The target is an AMP-binding enzyme from Burkholderiales, possibly just one domain of it. The site combines strands, helices and loops, with both charged and hydrophobic side chains.

Target sequence: SNIYPREVEEKVLAHPAIAEAVVLGVPDPVWGEVGVMVCVLRPGETLEEEALLAWLGSRMARYKLPRQVFFWDALPRSGYGKITKKLVREALRERGCLAPA

Starting nanobody: EVQLVESGGGLVQAGGSLRLSCAASGSISRFSYQRWYRQAPGKQRELVASIDRFGIIAYVDSVKGRFTISRDNAENTLYLQMNSLKPEDTAVYYCWDQPSGRNSEAYWGQGTQVTVSS

Modelled complex:
């Protein structure tokens, strides 16, 4: 698998418009697994997916970039207030953001 | 909102060709992630071909060399050229589109029937 969640999360969180970010692998019938990134922008900020990917591309190898990027108003949290990749994956599925297997 | 409409399906003899189209009613970004799926009777829907936001194309093994995915962003249309068709290609074919941008949800077409006779 060519999924680099921690490295991509660390780089994207350096972007001044990004408040939160989660990168996770999701199943893919051709590649086995592909990277998906979900971002929350800081209040009042705007950022297009293309601009974010270009910004990341100048800071890391292109093959590490996630294949999908989503911008949400907030990330899902557990009853203890923790963001988990399980909750984010479930939210992606519920929103229809994951390609069927 | 985006609506996707497939066309180009039909009945064809084995070895024949069909070209499927998927027209979008709304504006589609050239950076959309697009796929064709198919579902044969009694089977799960399966991926056939994809073209990602970077233009990288992938196919499942069963169609490699026979099917070609392409898109025309000026016409808001996704294509699947199907050559050397086999009876096992018989299915309802669906286009799937994940536009870029905020509030981007995936959209499905209604499907078009492809029947390949032996």
């Amino acid at each position: 698998s060519n999924i680099y969640p921690r490295e991509v999360e660390e780089k994207v969180l350096a972007h001044p418009a990004i408040a939160e970010a989660v990168v996770l692998g999701v199943p893919d019938p051709v590649w086995g697994e592909v990277g998906v990134m979900v971002c929350v922008l800081r209040p009042g900020e705007t950022l297009e997916e293309e601009a974010l990917l270009a910004w990341l591309g100048s800071r890391m190898a292109r093959y590490k970039l996630p294949r999908q990027v989503f911008f949400w108003d907030a990330l899902p949290r557990s009853g203890y207030g923790k963001i988990t990749k399980k909750l984010v994956r479930e939210a992606l599925r519920e929103r229809g953001c994951l390609a069927p297997a | 909102e985006v609506q996707l409409v497939e066309s180009g399906g039909g009945l064809v003899q084995a070895g024949g060709s069909l070209r499927l189209s998927c027209a979008a009613s709304g504006s589609i970004s050239r950076f959309s992630y697009q796929r064709w799926y198919r579902q044969a009777p009694g089977k799960q829907r399966e991926l056939v071909a994809s073209i990602d936001r970077f233009g990288i194309i992938a196919y499942v093994d069963s169609v490699k060399g026979r099917f070609t995915i392409s898109r025309d962003n000026a016409e808001n249309t996704l294509y699947l050229q199907m050559n050397s068709l086999k009876p096992e290609d018989t299915a309802v074919y669906y286009c799937w589109d994940q536009p870029s941008g905020r509030n981007s949800e995936a959209y499905w077409g209604q499907g078009t029937q492809v029947t390949v006779s032996s």

Numbering runs sequentially along each chain, without an antibody scheme. All structures and effects on binding are computational predictions, not measurements. Each variant changes the binder and is compared with the parent, the best design so far. The first parent has no reliable pose, so its contacts are unknown.

Do leucine in place of Ala58 (CDR2) and lysine in place of Trp96 (CDR3) weaken the interaction?

Result: Yes, it is predicted to weaken. No dependable pose emerges to explain why, and the parent stays.

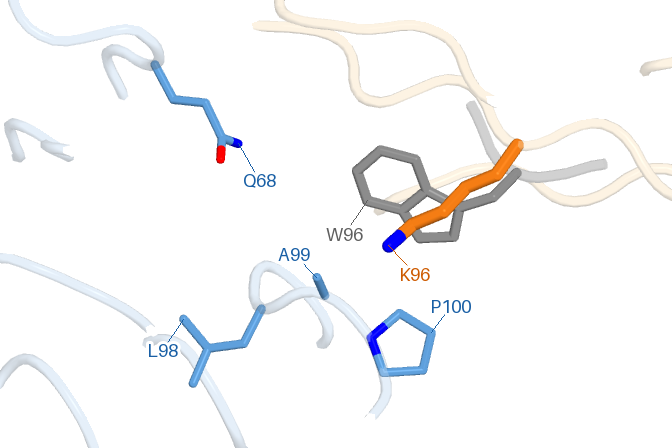
Lysine in place of Trp96 near target Gln68 and Leu98 to Pro100, with the old side chain gray, the new one orange and the target blue. These views use one predicted model apiece and draw its polar contacts as dashes; some don't hold up in repeat predictions, and the text doesn't count them.

Verdict on glutamate in place of Arg53 (CDR2) and serine in place of Arg102 (CDR3)?

Result: Detrimental, by prediction. Removing two positive charges leaves the pose unresolved, and neither change is kept.

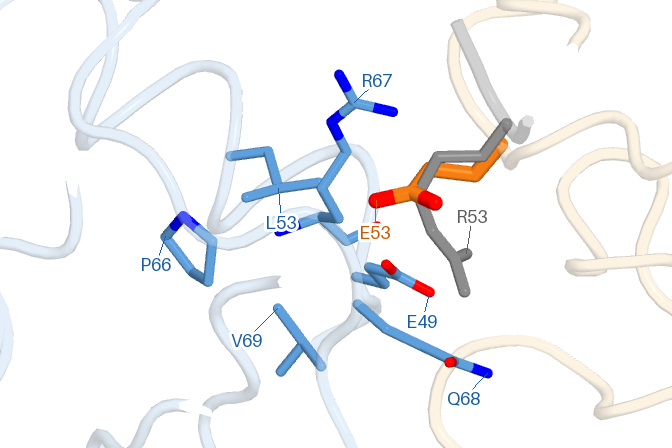
Glutamate in place of Arg53, with target Glu49, Leu53 and Arg67.

Is a variant with lysine in place of Trp96 and arginine in place of Ser100, both in CDR3, expected to keep, gain or lose binding?

Result: Likely to lose binding, again without a trustworthy pose. Both discarded variants with Lys96 fare worse, though each carries a second change.

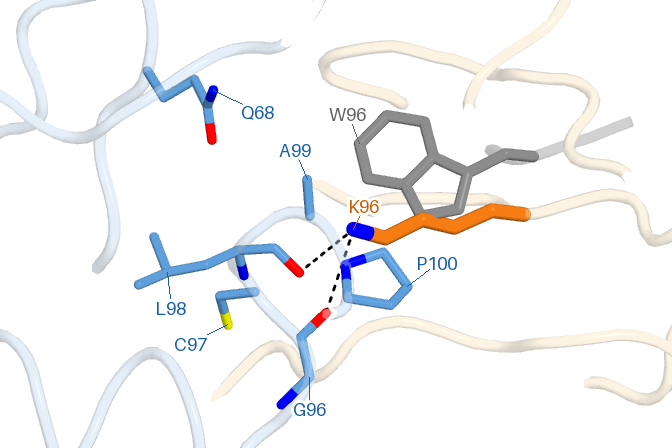
Lysine in place of Trp96, with target Gln68 and Gly96 to Pro100.

Weaker or stronger: the binder with valine in place of Tyr33 (CDR1) and serine in place of Asp52 (CDR2)?

Result: Weaker, in the model. With the pose still uncertain, the cause is unclear. The parent stays.

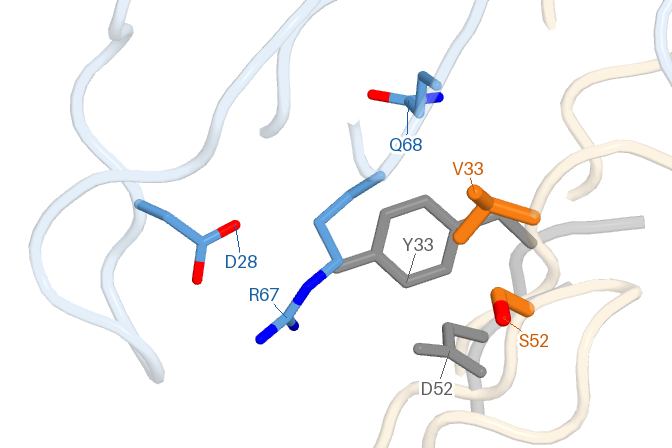
Valine in place of Tyr33 and serine in place of Asp52, with target Asp28, Arg67 and Gln68.

With aspartate in place of Ile56 (CDR2) and tyrosine in place of Arg102, would the binder hold on more firmly?

Result: Yes, more firmly, as predicted, and this becomes the parent. A pose emerges in which Asp56 forms a salt bridge with target Arg62, while Tyr102 lies against target Leu41 and hydrogen-bonds to target Asp73. Either anchor, or both, may settle the binder.

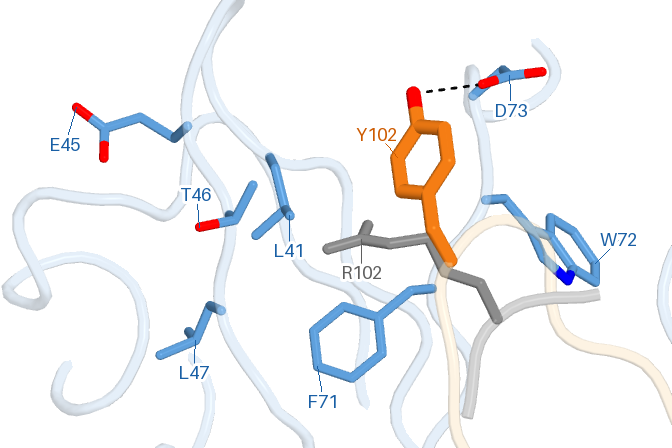
Tyrosine in place of Arg102, with target Leu41, Phe71 and Asp73.

Binder Tyr33 rests against target Arg67 and Gln68, while Ile57 (CDR2) has no stable contact. Do phenylalanine in place of Tyr33 and threonine in place of Ile57 weaken the interaction?

Result: No, the predicted interaction tightens greatly, and both are kept. Phe33 meets target Val34 and Gln68, and Thr57 grazes target Trp31. Binder Arg35 and Phe54 gain hydrogen bonds as other contacts fall away, so the benefit may come from a broader resettling.

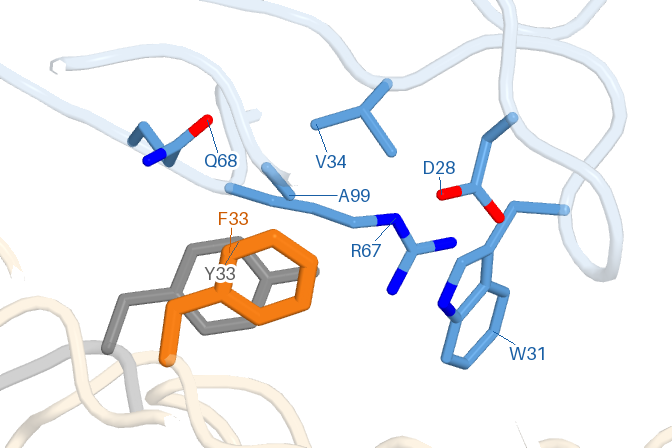
Phenylalanine in place of Tyr33, with target Trp31, Val34, Arg67 and Gln68.

Binder Ile28 (CDR1) has no lasting contact, and Ala106 (CDR3) only brushes target Gly96. Verdict on threonine in place of Ile28 and glutamine in place of Ala106?

Result: Beneficial, in the model, and both carry forward. Thr28 still makes no steady contact, but Gln106 hydrogen-bonds to the backbone of target Gly96 and Leu98. Its longer polar side chain is the likelier contributor.

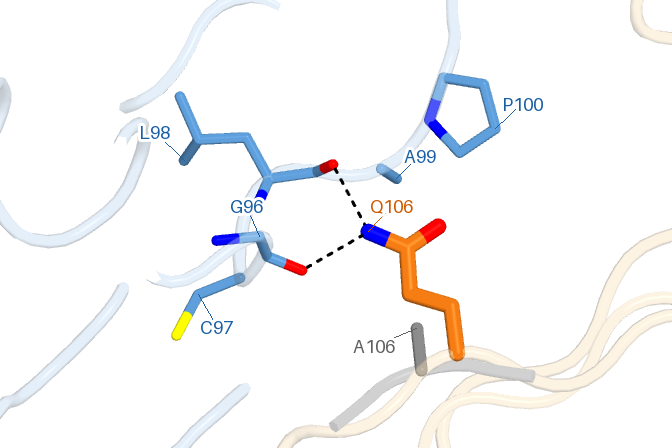
Glutamine in place of Ala106, with target Gly96 to Pro100.

Binder Arg53 forms a salt bridge with target Glu49 and leans on target Leu53 and Arg67. Binder Tyr102 now touches target Phe71 and hydrogen-bonds to the backbone of target Leu47. Should glutamate in place of Arg53 and tryptophan in place of Tyr102 keep, gain or lose binding?

Result: Likely to lose a great deal, and the parent stays. The pose becomes unreliable, perhaps because Glu53 would face the like charge of target Glu49.

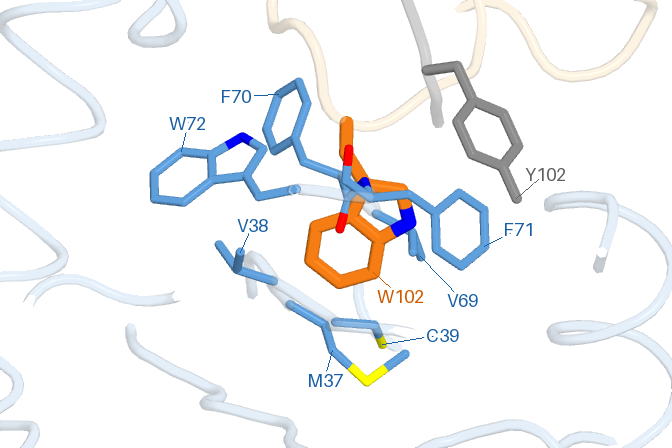
Tryptophan in place of Tyr102, with the variant laid onto the parent's pose near target Val69 to Trp72.

Weaker or stronger, from the same parent contacts: phenylalanine in place of Arg53 and tryptophan in place of Tyr102?

Result: Neither, by prediction, so the parent stays. Phe53 lies against target Leu53, and Trp102 against target Leu41, Phe71 and Trp72. Only position 53 differs from the previous variant, which points to glutamate as the problem there. The salt bridge appears dispensable, at least with these hydrophobic contacts.

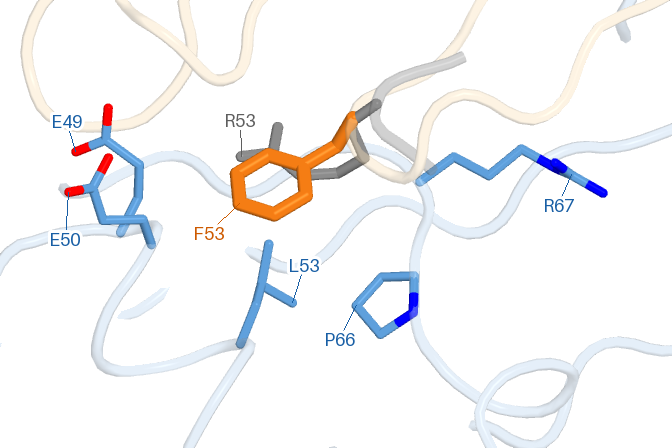
Phenylalanine in place of Arg53, with target Glu49, Leu53 and Arg67.

Binder Phe33 touches target Trp31 and Gln68. Binder Phe54 (CDR2) rests on target Arg62 and Leu65, its backbone hydrogen-bonded to that arginine. Would tyrosine in place of both Phe33 and Phe54 give a firmer hold?

Result: No, the modelled hold is about as firm as before, and neither is kept. The rings retain their contacts, while Tyr33 adds a hydrogen bond to target Asp28 and Tyr54 one to the backbone of target Pro66. Such bonds may merely replace bonds to water.

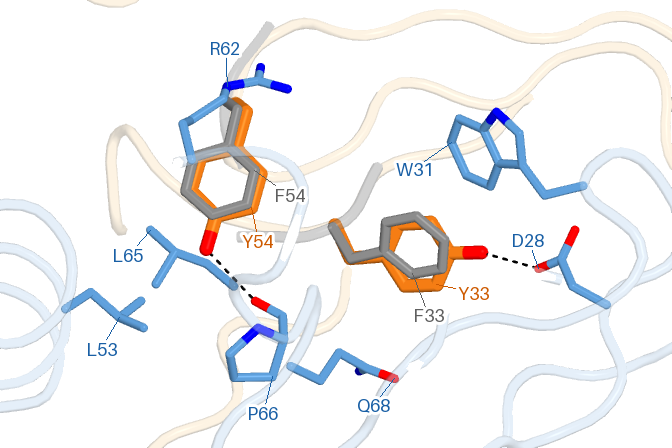
Tyrosine in place of Phe33 and Phe54, with target Asp28, Trp31, Arg62 and Pro66.

Binder Ala58 sits against target Val30 and Trp31, and Tyr102 against target Leu47 and Phe71. Do leucine in place of Ala58 and lysine in place of Tyr102 weaken the interaction?

Result: Yes, the predicted weakening is large, and both are dropped. Leu58 finds no new partners, and Lys102 still touches target Phe71 but loses the backbone hydrogen bond. A charge may suit this hydrophobic patch poorly, or leucine may crowd the target loop.

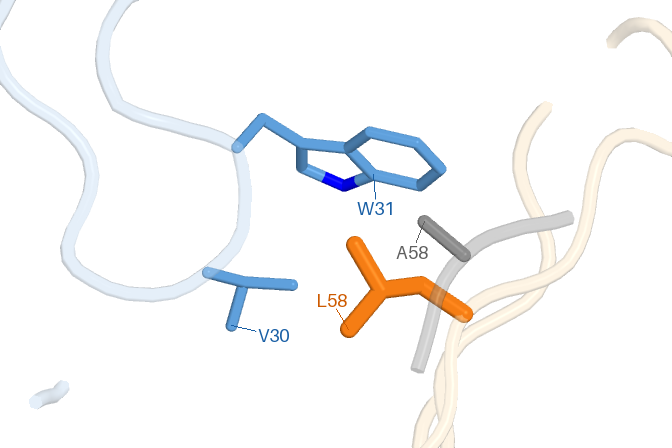
Leucine in place of Ala58, with target Val30 and Trp31.

Binder Tyr59 (CDR2) skims target Val30, while Gly101 (CDR3) pairs backbone to backbone with target Val69 and Phe71. Verdict on leucine in place of Tyr59 and methionine in place of Gly101?

Result: Strongly detrimental, as computed, so the parent stays. Leu59 remains peripheral, but Met101 loses the pairing and only grazes target Glu49. Neighbouring binder Ser100 loses its hydrogen bonds too. A side chain at 101 probably blocks close approach to the strand.

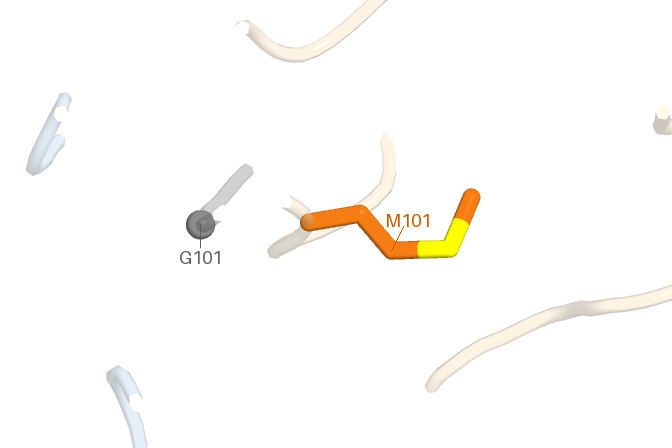
Methionine in place of Gly101, with the old binder laid onto the new pose and no target residue close enough to draw.

Beside that same glycine, binder Ser100 hydrogen-bonds to target Glu49 and the backbone of target Val69, and touches target Phe70. Should aspartate in place of Ser100 and phenylalanine in place of Gly101 keep, gain or lose binding?

Result: Likely to lose heavily, and both are discarded. Phe101 contacts target Glu49, Leu53, Val69 and Phe71, yet the strand pairing disappears. Asp100 hardly reaches target Glu49, which may repel it. Added packing seems a poor substitute for the lost hydrogen bonds.

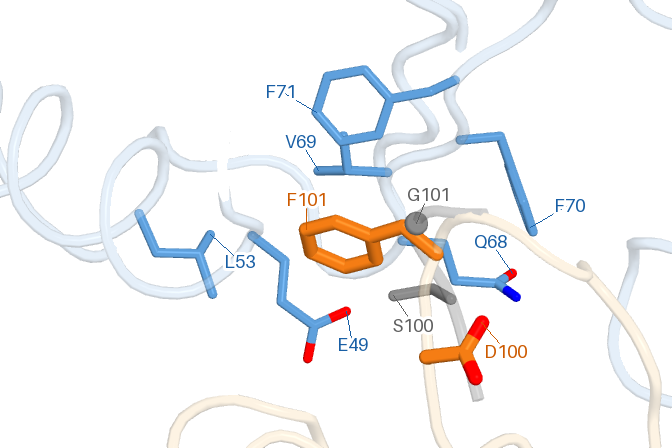
Aspartate in place of Ser100 and phenylalanine in place of Gly101, with target Glu49, Leu53 and Val69 to Phe71.

Binder Asp56 pairs with target Arg62, and Tyr59 lies at the edge of target Val30. Weaker or stronger: glutamate in place of Asp56 and alanine in place of Tyr59?

Result: Neither, in the model, and the parent stays. Glu56 switches its salt bridge to target Arg67, apparently an even trade, while Ala59 still skims target Val30. The ring at 59 seems expendable, which strengthens the case against Met101 earlier.

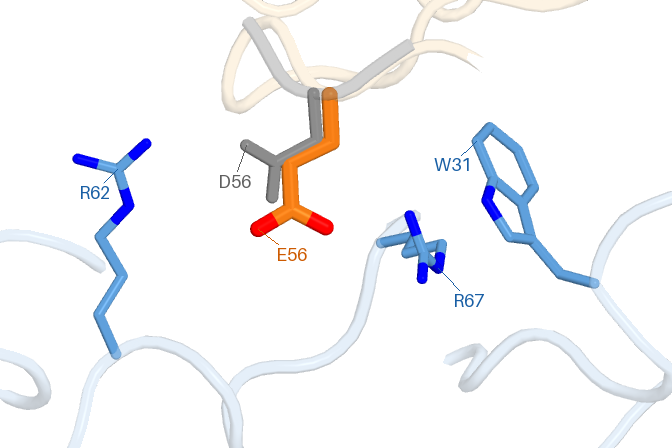
Glutamate in place of Asp56, with target Trp31, Arg62 and Arg67.

Binder Phe31 (CDR1) rests on target Glu50, and Asp52 forms a salt bridge with target Arg67. With serine in place of Phe31 and glutamine in place of Asp52, would the binder hold on more firmly?

Result: No, it is expected to hold less firmly, and neither is kept. Ser31 loses contact, and Gln52 touches target Trp31 but offers target Arg67 an uncharged hydrogen bond. Binder Asp56 shifts to that arginine, and binder Phe54 loses its bond to target Arg62. The acid at 52 may help organize CDR2.

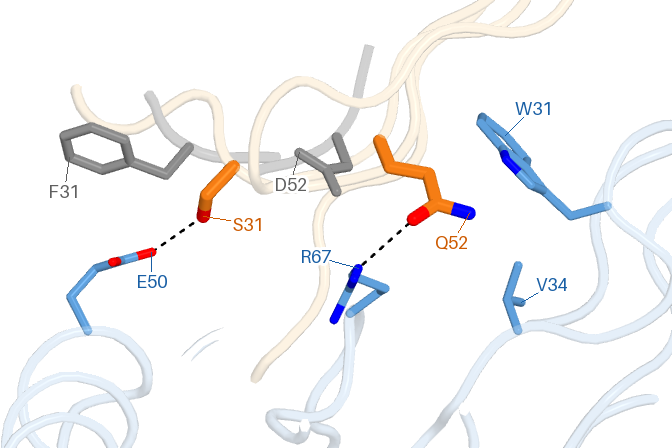
Serine in place of Phe31 and glutamine in place of Asp52, with target Trp31, Glu50 and Arg67.

Binder Arg53 pairs with target Glu49, and Thr57 brushes target Trp31. Do glutamate in place of Arg53 and isoleucine in place of Thr57 weaken the interaction?

Result: Yes, sharply, by prediction, so the parent stays. Glu53 sits close to target Glu49, making repulsion a likely cause. Ile57 contacts about as little as threonine does, but it reverses part of an earlier successful pair and may share the blame.

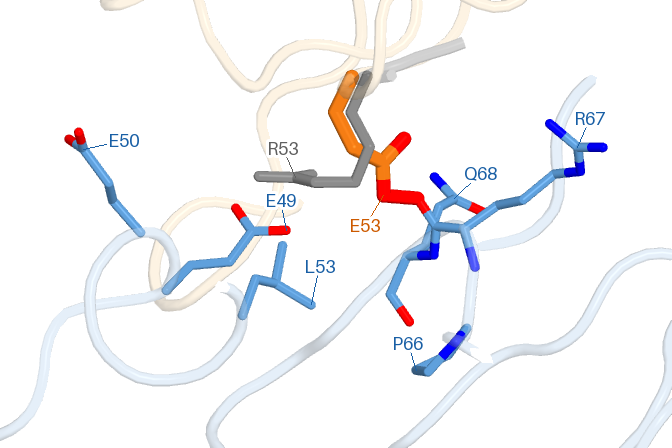
Glutamate in place of Arg53, with target Glu49, Glu50, Leu53 and Arg67.

Binder Phe54 lies on target Arg62 and Leu65, while Pro99 (CDR3) only grazes target Phe70. Verdict on tyrosine in place of Phe54 and threonine in place of Pro99?

Result: Beneficial, as modelled, and this becomes the parent. Tyr54 adds contact with target Arg67 and a hydrogen bond to the backbone of target Pro66. Thr99 still scarcely touches, while binder Arg30 and Ser32 gain contacts. Tyr54 brought no net gain alongside Tyr33, so threonine may contribute by relaxing CDR3.

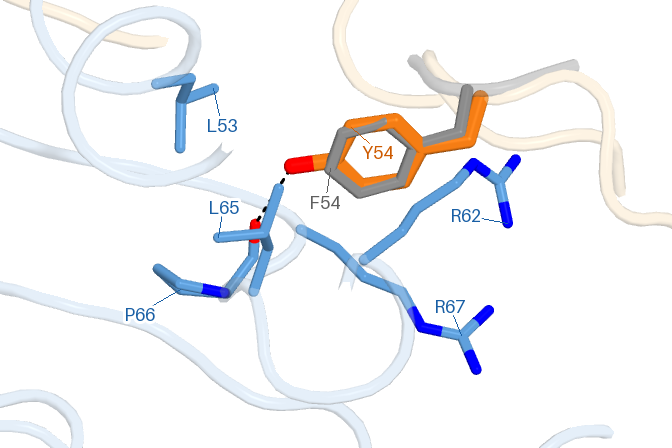
Tyrosine in place of Phe54, with target Arg62, Leu65, Pro66 and Arg67.

Binder Phe33 now nestles among target Trp31, Val34, Arg67 and Gln68. Binder Arg53 pairs with target Glu49 and Glu50 and also contacts target Leu53 and Arg67. Should isoleucine in place of Phe33 and asparagine in place of Arg53 keep, gain or lose binding?

Result: Likely to lose binding, and the parent stays. Ile33 retains only target Gln68, and Asn53 just brushes target Leu53. Both smaller side chains probably leave the surface underfilled.

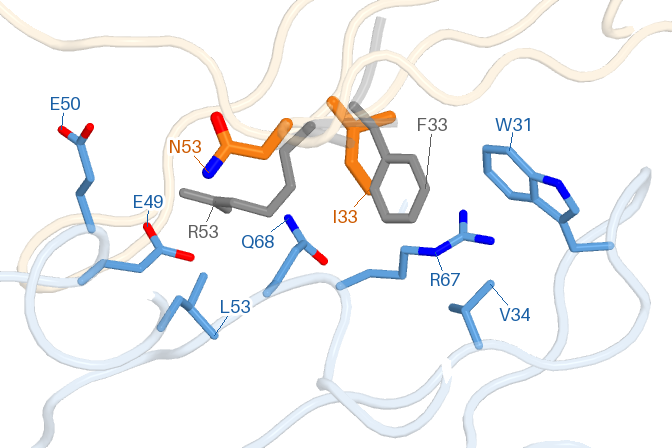
Isoleucine in place of Phe33 and asparagine in place of Arg53, with target Trp31, Val34, Glu49, Leu53 and Gln68.

The best design overall carries Thr28, Phe33, Tyr54, Asp56, Thr57, Thr99, Tyr102 and Gln106. Its modelled interface is confident, and it is predicted to bind far better than the start.

Final nanobody: EVQLVESGGGLVQAGGSLRLSCAASGSTSRFSFQRWYRQAPGKQRELVASIDRYGDTAYVDSVKGRFTISRDNAENTLYLQMNSLKPEDTAVYYCWDQTSGYNSEQYWGQGTQVTVSS

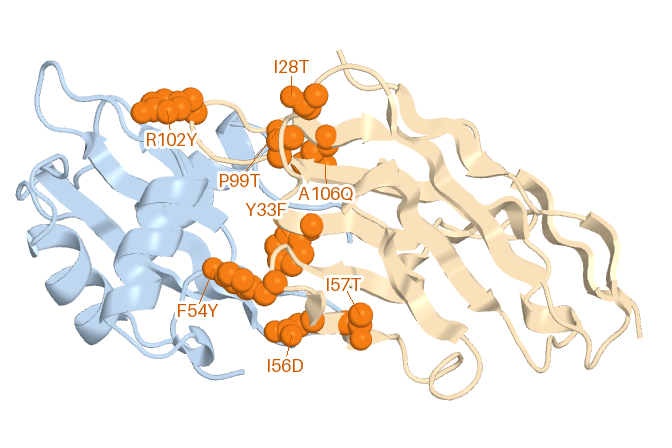
The final complex, with the target pale blue, the binder pale orange and side chains that differ from the start as orange spheres.

What does this target want from a binder? The changes all came in pairs, so individual roles are inferred. In CDR3, the predictions favor glycine at 101 to pair with the target's Val69 to Phe71 strand, flanked by serine at 100 and an aromatic at 102. Glutamine at 106 and tryptophan at 96 engage the target's C-terminal loop.

In CDR1 and CDR2, they favor aromatic rings at 33 and 54, acids at 52 and 56 facing target Arg67 and Arg62, and a large side chain at 53, either arginine for target Glu49 and Glu50 or phenylalanine for target Leu53. Threonine at 57 and 99 accompanies predicted gains that its slight contacts do not explain.

They most clearly disfavor glutamate at 53 and bulk at 101. Less certainly, they argue against a positive charge at 96 or 102, an acid at 100, leucine at 58, and losing the ring at 33 or the acid at 52.